The target is a ZPR1-type zinc finger protein from Methanobacteriales, possibly a single domain of it: MNQQNMKIDCPVCSGEKCMTAISRVEKIPYFGEIMESVLICSRCGYRSTDIICLEQKEPSRYTIEVGDKTLNARVVKSQSATIRIPELGLKVEPGPRSTGYISNIEGVVERFETAVKTAINLFEEDESKEKASEILEMLREVRGGKRNVTVIIEDPFGQSFVGHPSAVREKLSDEEIKSLKTGFLVFESDKIDEED

The starting binder is a nanobody: QVQLQESGGGLVQPGGSLRLSCAASGFYHYRSALSWVRQAPGEGREWVSSISDADGATYYADSVKGRFTIARDNVKNTLYLLMDSLKSDDTAVYYCAREYFLRFFSLALYWGQGTQVTVSS

Modelled complex:
């Protein structure tokens, strides 16, 4: 695996050349080679991770039933993926600040827990707080293996993956692709930096 | 995997023209581009030109704008660099590369072996 380092200006603190980008290529069985890039600013501590599958992929959906036997299933989630837990009415769509990651199903559920906790703190109405608290408890039961839900990951660029025999992969239709948000930044015609 | 092979380099006089070719694996990736990068003796690598996979947009370094043209033939899976009005400063080994765009930077992950261009005064 080739690992490459470079320094760039930090987009958060504006410090000159204080952000280190560390990029490496890793092979994910049954999915292919991915490039993972971790950015860490030495001045302000900002950290970000991005994932690109280096192989050509078709737009796809993965569906997995989550229970005690599938919580450790490998997940590669790109910046462009939408994740749903339909039984709980939960959905995370890509946005301009979305990042990619390599994790497992338990980690996906934990990220939903964090999002729900944040939403509870923002709600003003007691009824909304109570409903969100019920969802949070259900998510905790899922992580504990006590509740089954469905996790659905849809990626219009095919950059995401669930690695488990019980996961079902489907091609997305043209209509489904059009309905999905991408979240991917449009690259401008800027210079391509070269490392020394 | 990805394989890149340049050809078309050679010796040319100032003011002359040359066309470089790069046999490239012909597939689309929404976050990548094919690029030409050159390295003169004793110097670092200098980006020359790119063509985006996503929309076919072309980009040029200021040092070559108006003189060089990048093009891609998706049927033949071949990247070209048409070089006109060559100067002695264009003498270098020219590489084709496949670059990937990440959130705040890009990275050339795959490189060809290079082809020598020599512009003798």
């Amino acid at each position: 695996m080739n690992q490459q380092n470079m320094k760039i200006d930090c987009p958060v603190c504006s410090g000159e050349k204080c952000m280190t980008a560390i990029s490496r290529v890793e092979k994910i069985p049954y999915f292919g080679e991915i490039m993972e890039s971790v950015l860490i600013c030495s001045r302000c501590g900002y950290r970000s991770t991005d994932i690109i599958c280096l192989e050509q992929k078709e737009p796809s959906r993965y569906t997995i039933e989550v229970g005690d036997k599938t919580l450790n299933a490998r997940v590669v989630k790109s910046q462009s993926a939408t994740i749903r837990i339909p039984e709980l009415g939960l959905k995370v769509e890509p946005g301009p600040r979305s990042t990619g990651y390599i994790s497992n199903i338990e980690g996906v559920v934990e990220r939903f827990e964090t999002a729900v906790k944040t939403a509870i703190n923002l709600f003003e109405e007691d009824e909304s707080k109570e409903k969100a608290s019920e969802i949070l408890e259900m998510l905790r039961e899922v992580r504990g293996g006590k509740r089954n839900v469905t996790v659905i990951i849809e990626d219009p660029f095919g950059q995401s993956f669930v690695g488990h025999p019980s996961a079902v992969r489907e091609k997305l239709s043209d209509e489904e692709i059009k309905s999905l948000k991408t979240g991917f930044l449009v690259f401008e015609s800027d210079k391509i930096d070269e490392e020394d | 995997q990805v394989q890149l092979q340049e050809s078309g380099g050679g010796l040319v006089q100032p003011g002359g023209s040359l066309r470089l070719s790069c046999a490239a694996s012909g597939f689309y990736h929404y976050r990548s581009a094919l690029s030409w990068v050159r390295q003169a003796p004793g110097e670092g690598r200098e980006w020359v030109s790119s063509i985006s996979d996503a929309d076919g947009a072309t980009y040029y370094a200021d040092s070559v704008k108006g003189r060089f043209t990048i093009a891609r033939d998706n049927v033949k899976n071949t990247l070209y660099l048409l070089m006109d009005s060559l100067k002695s400063d264009d003498t270098a080994v020219y590489y084709c590369a496949r670059e990937y765009f990440l959130r705040f930077f890009s990275l050339a992950l795959y490189w060809g072996q290079g082809t020598q261009v020599t512009v003798s005064s």

The site is largely a surface of β-strands, where the target's hydrophobic Met6, Met35, Leu39 and Ile52 lie among serines and the acidic Asp50. The nanobody covers it with two loops, CDR1 and CDR3. Residues are numbered sequentially along each chain, not by an antibody scheme. Every structure and binding outcome here is a prediction, untested by experiment. Each mutant is built on the best design so far, called the parent, and compared with it.

The first mutant combines Tyr30→His and Arg31→Tyr in CDR1 with Phe105→Leu in CDR3. In the parent, Tyr30 rests on the target's Phe157, Gln159 and Phe184, Arg31 forms a salt bridge with its Asp50, and Phe105 covers its Met6, Ala21 and Leu39. With these mutations, predicted affinity falls sharply. No reliable pose emerges, though the loss of the charge pair is one plausible cause.

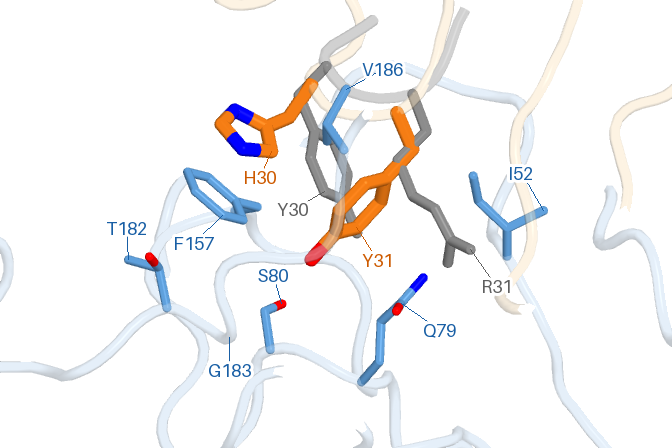
Arg31→Tyr and Tyr30→His, with old side chains in gray, new ones in orange, and target residues including Ile52, Gln79 and Phe157 in blue. The close-ups each come from a single predicted structure, whose polar contacts are dashed; the text follows the consensus of the predictions, so the two can differ.

Next come Tyr28→Leu, Arg31→Ile and Glu99→Asp. Tyr28 and Glu99 only graze the target, while Arg31 adds packing against target Ile52 and Phe184 to its salt bridge. The predicted direction for binding is steeply downward. The model cannot place this mutant with confidence. Isoleucine could no more pair with Asp50 than tyrosine could, but the other mutations may also disturb the loops.

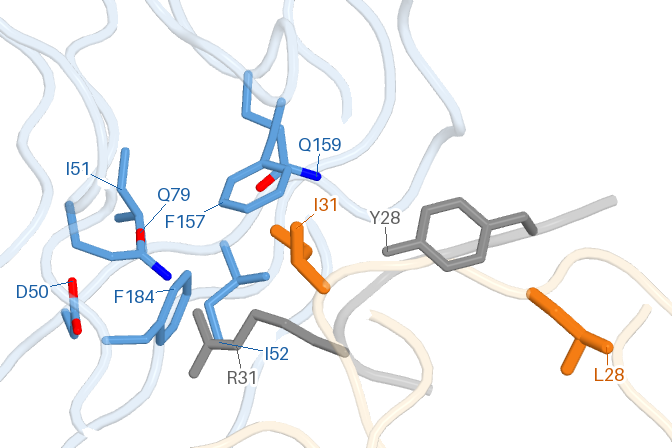
Arg31→Ile and Tyr28→Leu, with target Asp50, Ile52 and Phe184.

His29→Asn, Tyr30→Trp and Tyr110→Val alter both loops. His29 hydrogen-bonds to the backbone of target Cys53, Tyr30 lies against target Phe157, and Tyr110 hardly reaches the surface. Modelled against the target, this mutant shows a large loss in affinity. Its pose is uncertain, so we can only suppose that asparagine misses the backbone bond or that tryptophan crowds its neighbors.

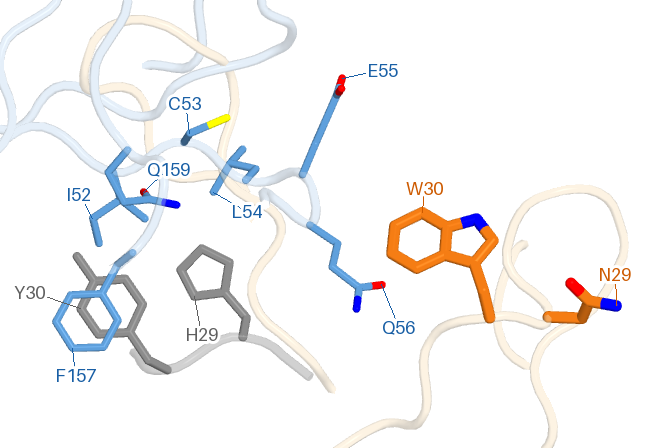
Tyr30→Trp and His29→Asn laid onto the parent's pose, near target Cys53, Leu54 and Phe157.

Leu102→His and Phe104→Leu both fall in CDR3. Leu102 sits against the target's Met35, Asp50 and Ile52, and Phe104 against its Pro11 and Leu39. Together, the mutations yield what is predicted to be a much looser binder, with no dependable pose. A polar ring between methionine and isoleucine may be costly, as may a smaller side chain at 104.

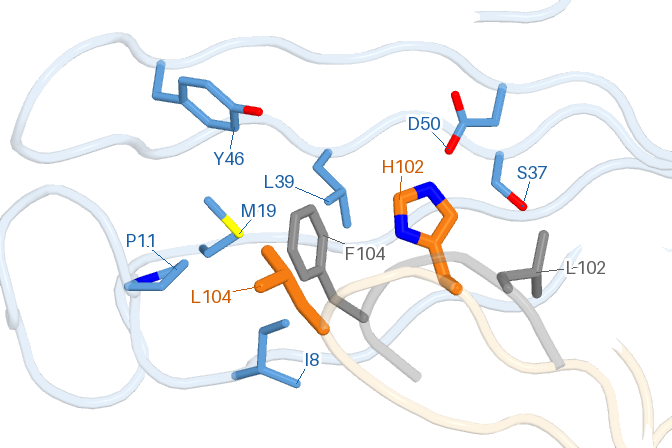
Leu102→His and Phe104→Leu, with target Pro11, Leu39 and Asp50.

Tyr30→Gly, Phe101→Lys and Phe104→Tyr change the rings that meet the target around Phe157, at Phe187 and Ile192, and at Pro11 and Leu39, respectively. With this combination, affinity is expected to decrease. The new contacts cannot be read reliably. Glycine removes a packing surface and lysine brings charge to a hydrophobic contact, so either could mask whatever Tyr104 does.

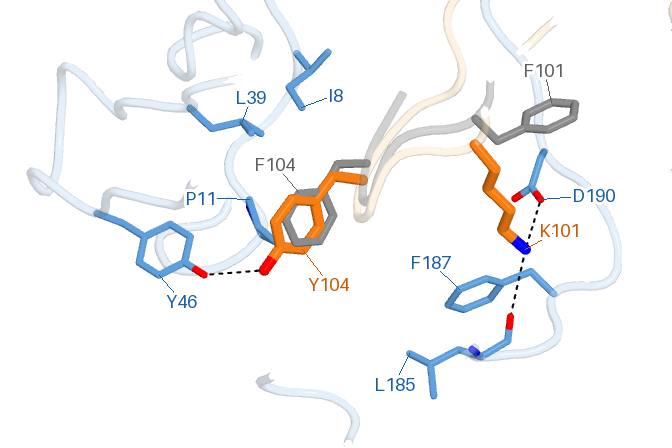
Phe104→Tyr and Phe101→Lys, with target Pro11, Leu39 and Phe187.

Another CDR3 pair is Arg103→Gln and Phe105→Tyr. Arg103 hydrogen-bonds to the target backbone at Pro96, Arg97 and Ser98, while Phe105 occupies the patch formed by target Met6, Ala21 and Leu39. The predicted direction for binding is upward. The pose shifts, and Gln103 now bonds to target Ser48. Tyr105 keeps the old packing, reaches target Ile8 and hydrogen-bonds to target Ser37. Tyrosine seems suited to a greasy patch with a serine at its edge, although the two mutations cannot be credited separately. This mutant becomes the parent.

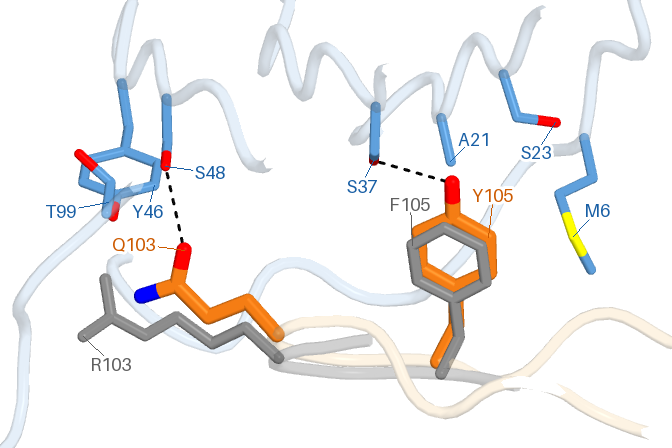
Phe105→Tyr and Arg103→Gln, with target Met6, Ala21, Ser37 and Ser48.

Onto that parent go Ser52→Arg in CDR2, and Phe104→Tyr and Leu107→His in CDR3. The binder's Ser52 has no consistent contact, Phe104 touches target Pro11 and Leu39, and Leu107 leans on target Gln4. Modelled against the target, the mutant gains affinity. Arg52 still finds no steady partner, and Tyr104 packs as phenylalanine did. His107 hydrogen-bonds to the target's Ser23 and Met1 backbone while nestling against its Gln3, Gln4 and Met35. Nearby, the backbone of binder Ser106 gains a bond to Gln4. A ring that both packs and hydrogen-bonds plausibly fits this polar corner, but its effect is not isolated. All three mutations carry forward into the new parent.

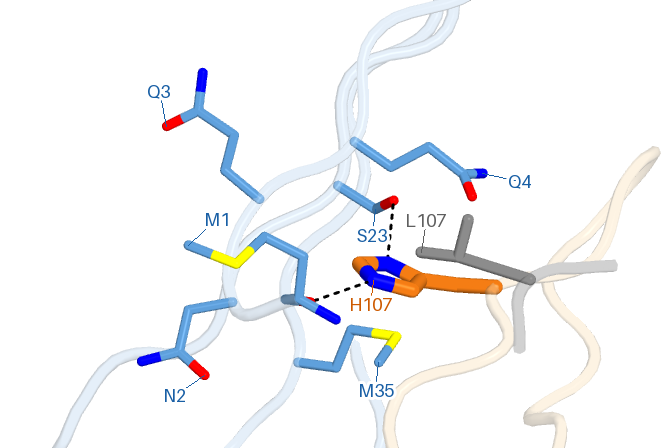
Leu107→His, with target Met1, Gln3, Gln4, Ser23 and Met35.

Now consider Phe27→Trp, Phe101→Trp and Tyr105→Arg. In this parent, Phe27 lies on target Glu55 and Gln56, Phe101 just brushes target Ile52, and Tyr105 fills its hydrophobic patch. These mutations yield a far looser binder in the prediction. Trp27 has no stable contact, and Trp101 adds nothing. Arg105 bonds to the target's Ser23 and Ser37 but gives up Met6 and Leu39, suggesting that hydrogen bonds alone cannot replace the ring's packing.

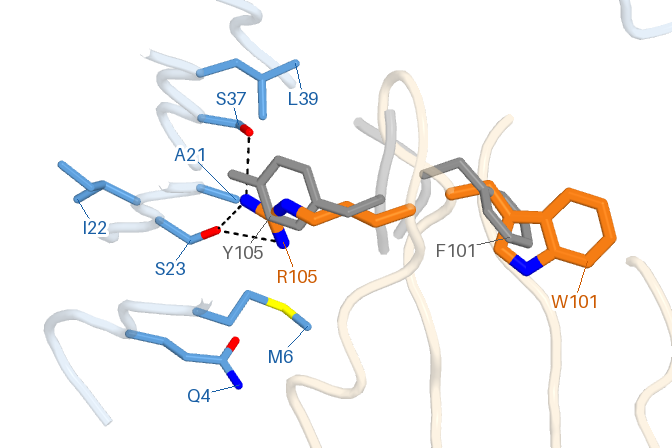
Tyr105→Arg and Phe101→Trp, with target Met6, Ala21, Ser23 and Ser37.

Tyr30→Arg, Tyr100→Phe and Phe101→Ile come next. Tyr30 touches the target's Phe157 and Gln159, Tyr100 covers its Met35, Ile52 and Leu54, and Phe101 is scarcely engaged. Here affinity is expected to stay about the same, and the parent is kept. Phe100 has the same partners as tyrosine, so the hydroxyl looks dispensable. Arg30 retains Phe157, and Ile101 finds target Phe187 and Ile192, a gain perhaps offset by lost packing at binder Phe27 and His29.

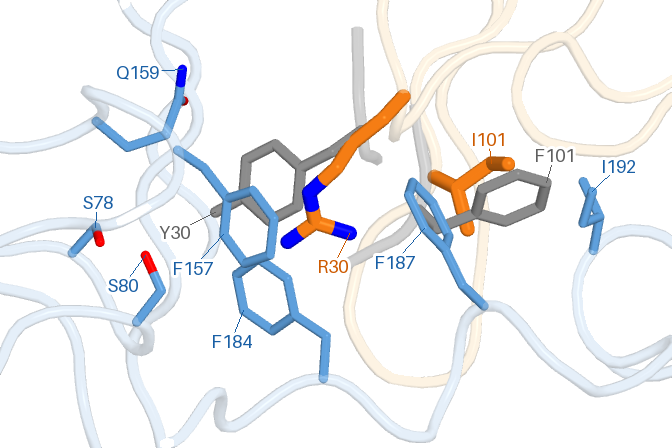
Tyr30→Arg and Phe101→Ile, with target Phe157, Phe187 and Ile192.

Phe27→Ile, Tyr100→Arg and Tyr105→His replace the ring beside target Gln56 and those over the target's Met35 and Met6 patches. Predicted binding heads sharply downward, and no trustworthy pose remains. A likely explanation is that charged or more polar side chains make poor covers for these hydrophobic surfaces.

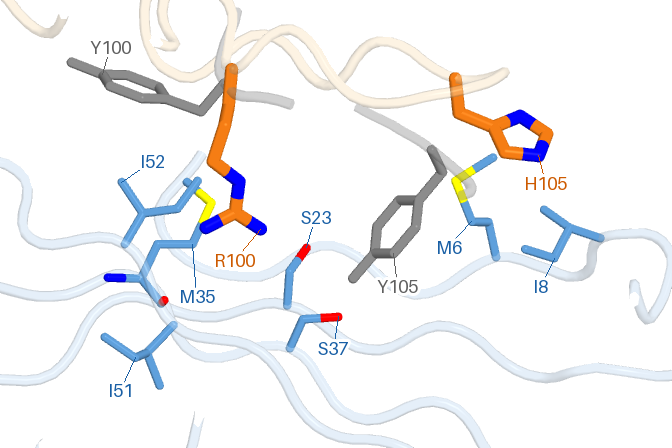
Tyr105→His and Tyr100→Arg laid onto the parent's pose, near target Met6, Met35, Ser37 and Ile52.

Gln103→Leu and His107→Tyr change the residues that hydrogen-bond to target Ser48 and to target Met1 and Ser23, respectively. The computed result is a loss in affinity. Leu103 rests on target Phe184 and cannot make the serine bond. Tyr107 bonds to target Gln4 and still touches Met35, but lets go of Met1 and Ser23. The new contacts apparently fail to repay the polar ones they replace.

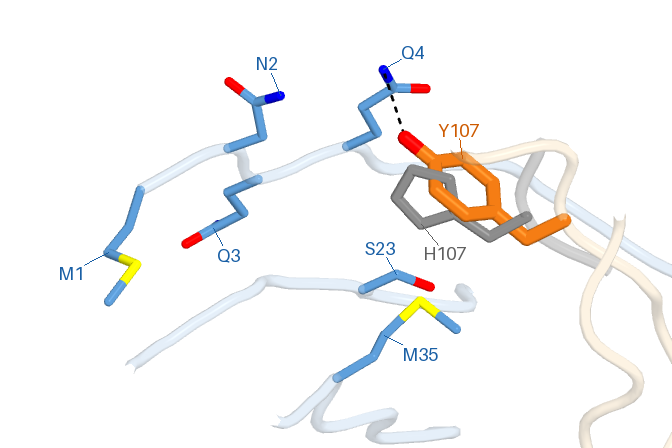
His107→Tyr, with target Met1, Gln4, Ser23 and Met35.

Another mutant carries His29→Ile, Tyr104→Gln and His107→Asn. His29 bonds to the target's Gln159 and Cys53 backbone, Tyr104 covers its Pro11 and Leu39, and His107 links its N-terminus to Ser23. Applied to the parent, the mutations yield a much weaker predicted binder whose placement is unresolved. Isoleucine has no side-chain hydrogen bonds to offer, and the amides probably pack less well than the rings.

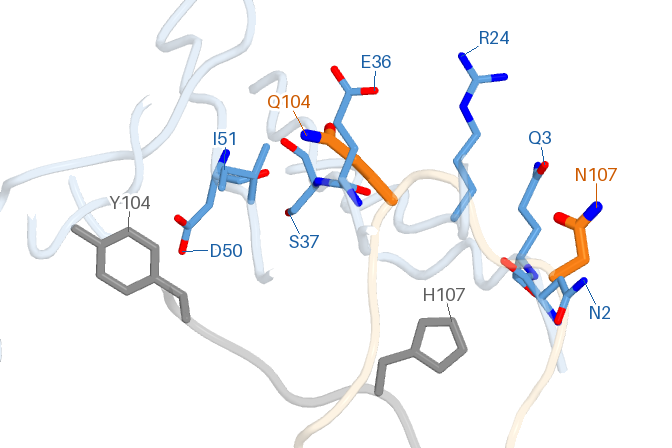
His107→Asn and Tyr104→Gln laid onto the parent's pose, with target Asn2, Gln3, Ser37 and Asp50.

Arg31→Val is paired with Ala108→Thr. Besides its salt bridge, Arg31 in this parent bonds to the backbone of target Ile51 and touches Ile52 and Gln79, whereas Ala108 only skims target Met1 and Gln4. With this pair, affinity is expected to drop steeply. The pose shifts, and Val31 packs against target Ile52 and Phe187 with none of arginine's polar contacts. Thr108 remains marginal, which makes position 31 the likelier cause.

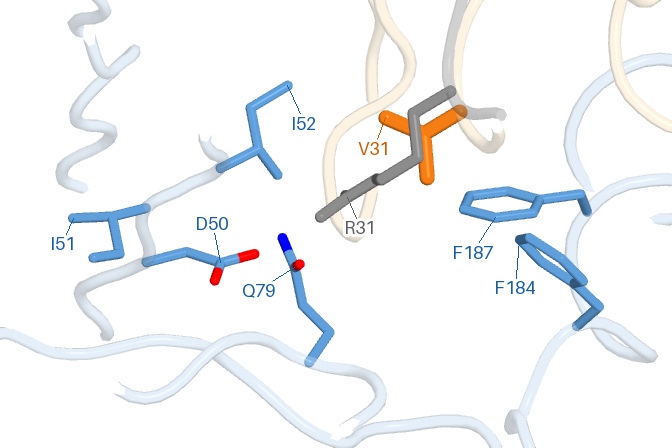
Arg31→Val, with target Asp50, Ile51, Ile52 and Phe187.

Phe27→Tyr, Tyr104→Phe and Leu109→Ile each swap close chemical relatives. Phe27 meets the target's Glu55 and Gln56, and Tyr104 its Pro11 and Leu39. Leu109 spans its Val25, Met35 and Leu54 and shares a backbone hydrogen bond with Met1. The predicted direction for binding is downward. Tyr27 gains a bond to the Leu54 backbone and Phe104 packs as before, but Ile109 keeps only Met35. Isoleucine branches closer to the backbone, and that shape may fit poorly here.

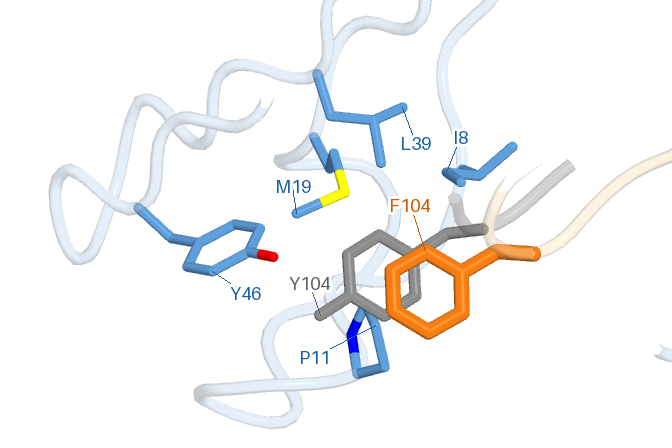
Tyr104→Phe, with target Pro11, Leu39 and Tyr46.

Gln103→Lys, Tyr105→Pro and His107→Gln replace the partners of the target's Ser48, Ser37 and Ser23. Modelled against the target, this mutant suffers a large loss in affinity and has no convincing pose. Proline removes the aromatic ring and constrains the backbone, which could distort CDR3 on top of any lost serine bonds.

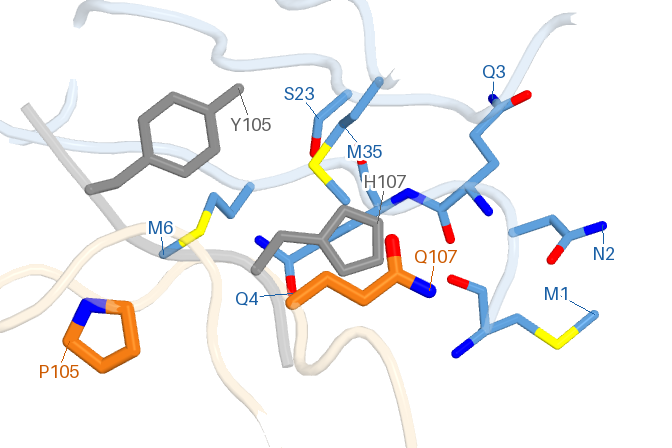
Tyr105→Pro and His107→Gln laid onto the parent's pose, near target Met1, Gln4, Met6 and Ser23.

Arg31→Thr, Tyr105→Val and Ser106→Arg change the residues bonded to target Asp50, Ser37 and Gln4, respectively. They yield a binder predicted to be far looser. In a shifted pose, Thr31 merely grazes target Ile52, Val105 reaches only target Met6, and Arg106 has no lasting contact. Binder His107 also loses its hold on the N-terminus. The side chains at 31 and 105 seem too short to do their predecessors' work.

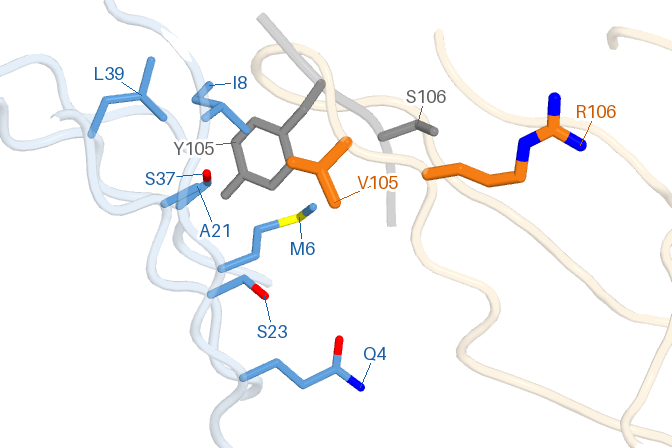
Tyr105→Val and Ser106→Arg, with target Gln4, Met6, Ser37 and Leu39.

Phe27→Val, Phe101→Thr and Ser106→Asn alter the ring on target Glu55 and Gln56, the ring brushing target Ile52, and the serine whose backbone bonds to target Gln4. With these mutations, predicted affinity decreases. Val27 keeps only Gln56, Thr101 stays peripheral, and Asn106 engages target Phe187 and Glu188. The pose shifts, separating binder Arg31 from Asp50 and His107 from the Met1 backbone, which probably outweighs the new contacts.

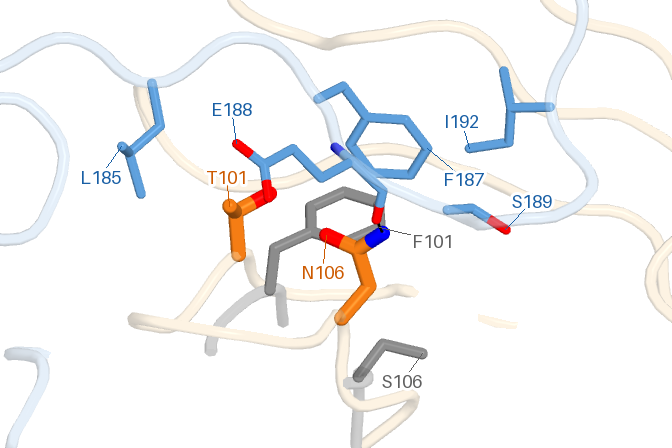
Ser106→Asn and Phe101→Thr, with target Phe187, Glu188 and Ile192.

The best design overall carries Ser52→Arg, Arg103→Gln, Phe104→Tyr, Phe105→Tyr and Leu107→His. It is predicted to bind far better than the starting nanobody, with moderate confidence in the modelled interface.

Its sequence is: QVQLQESGGGLVQPGGSLRLSCAASGFYHYRSALSWVRQAPGEGREWVSSIRDADGATYYADSVKGRFTIARDNVKNTLYLLMDSLKSDDTAVYYCAREYFLQYYSHALYWGQGTQVTVSS

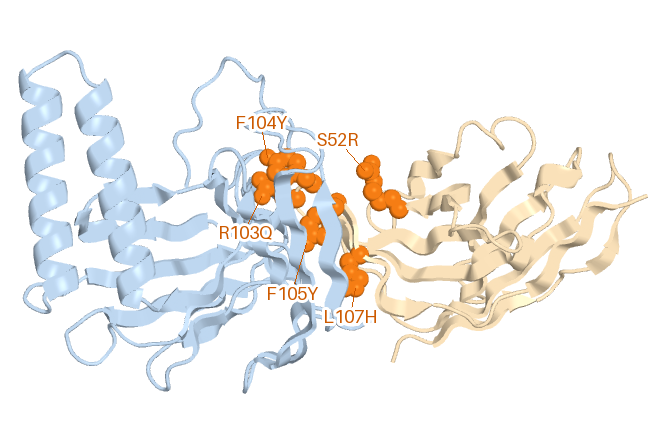
The whole final complex, with the target in pale blue, the binder in pale orange, and side chains that differ from the start as orange spheres.

What this target wants has to be inferred, since every mutation arrived with others. The predictions favor a CDR3 that covers the hydrophobic strands while hydrogen-bonding to the serines among them. That means tyrosine at 105 for the target's Met6 patch and Ser37, histidine at 107 for its Ser23 and N-terminus, and glutamine at 103 for its Ser48. Around these, they favor tyrosine or phenylalanine at 100 and 104, and leucine at 102 and 109. In CDR1, they favor Arg31 opposite target Asp50, His29 at the target's Cys53 backbone, and Phe27 beside its Glu55 and Gln56. Binder positions 30 and 101 appear to allow some variation, and the contacts show no role for Arg52.

The predictions argue against removing Arg31, replacing the six-membered ring at 105, or putting charged or strongly polar side chains at 100 and 102. They also disfavor new peripheral contacts that come at the cost of the salt bridge or the hold on the target's N-terminus.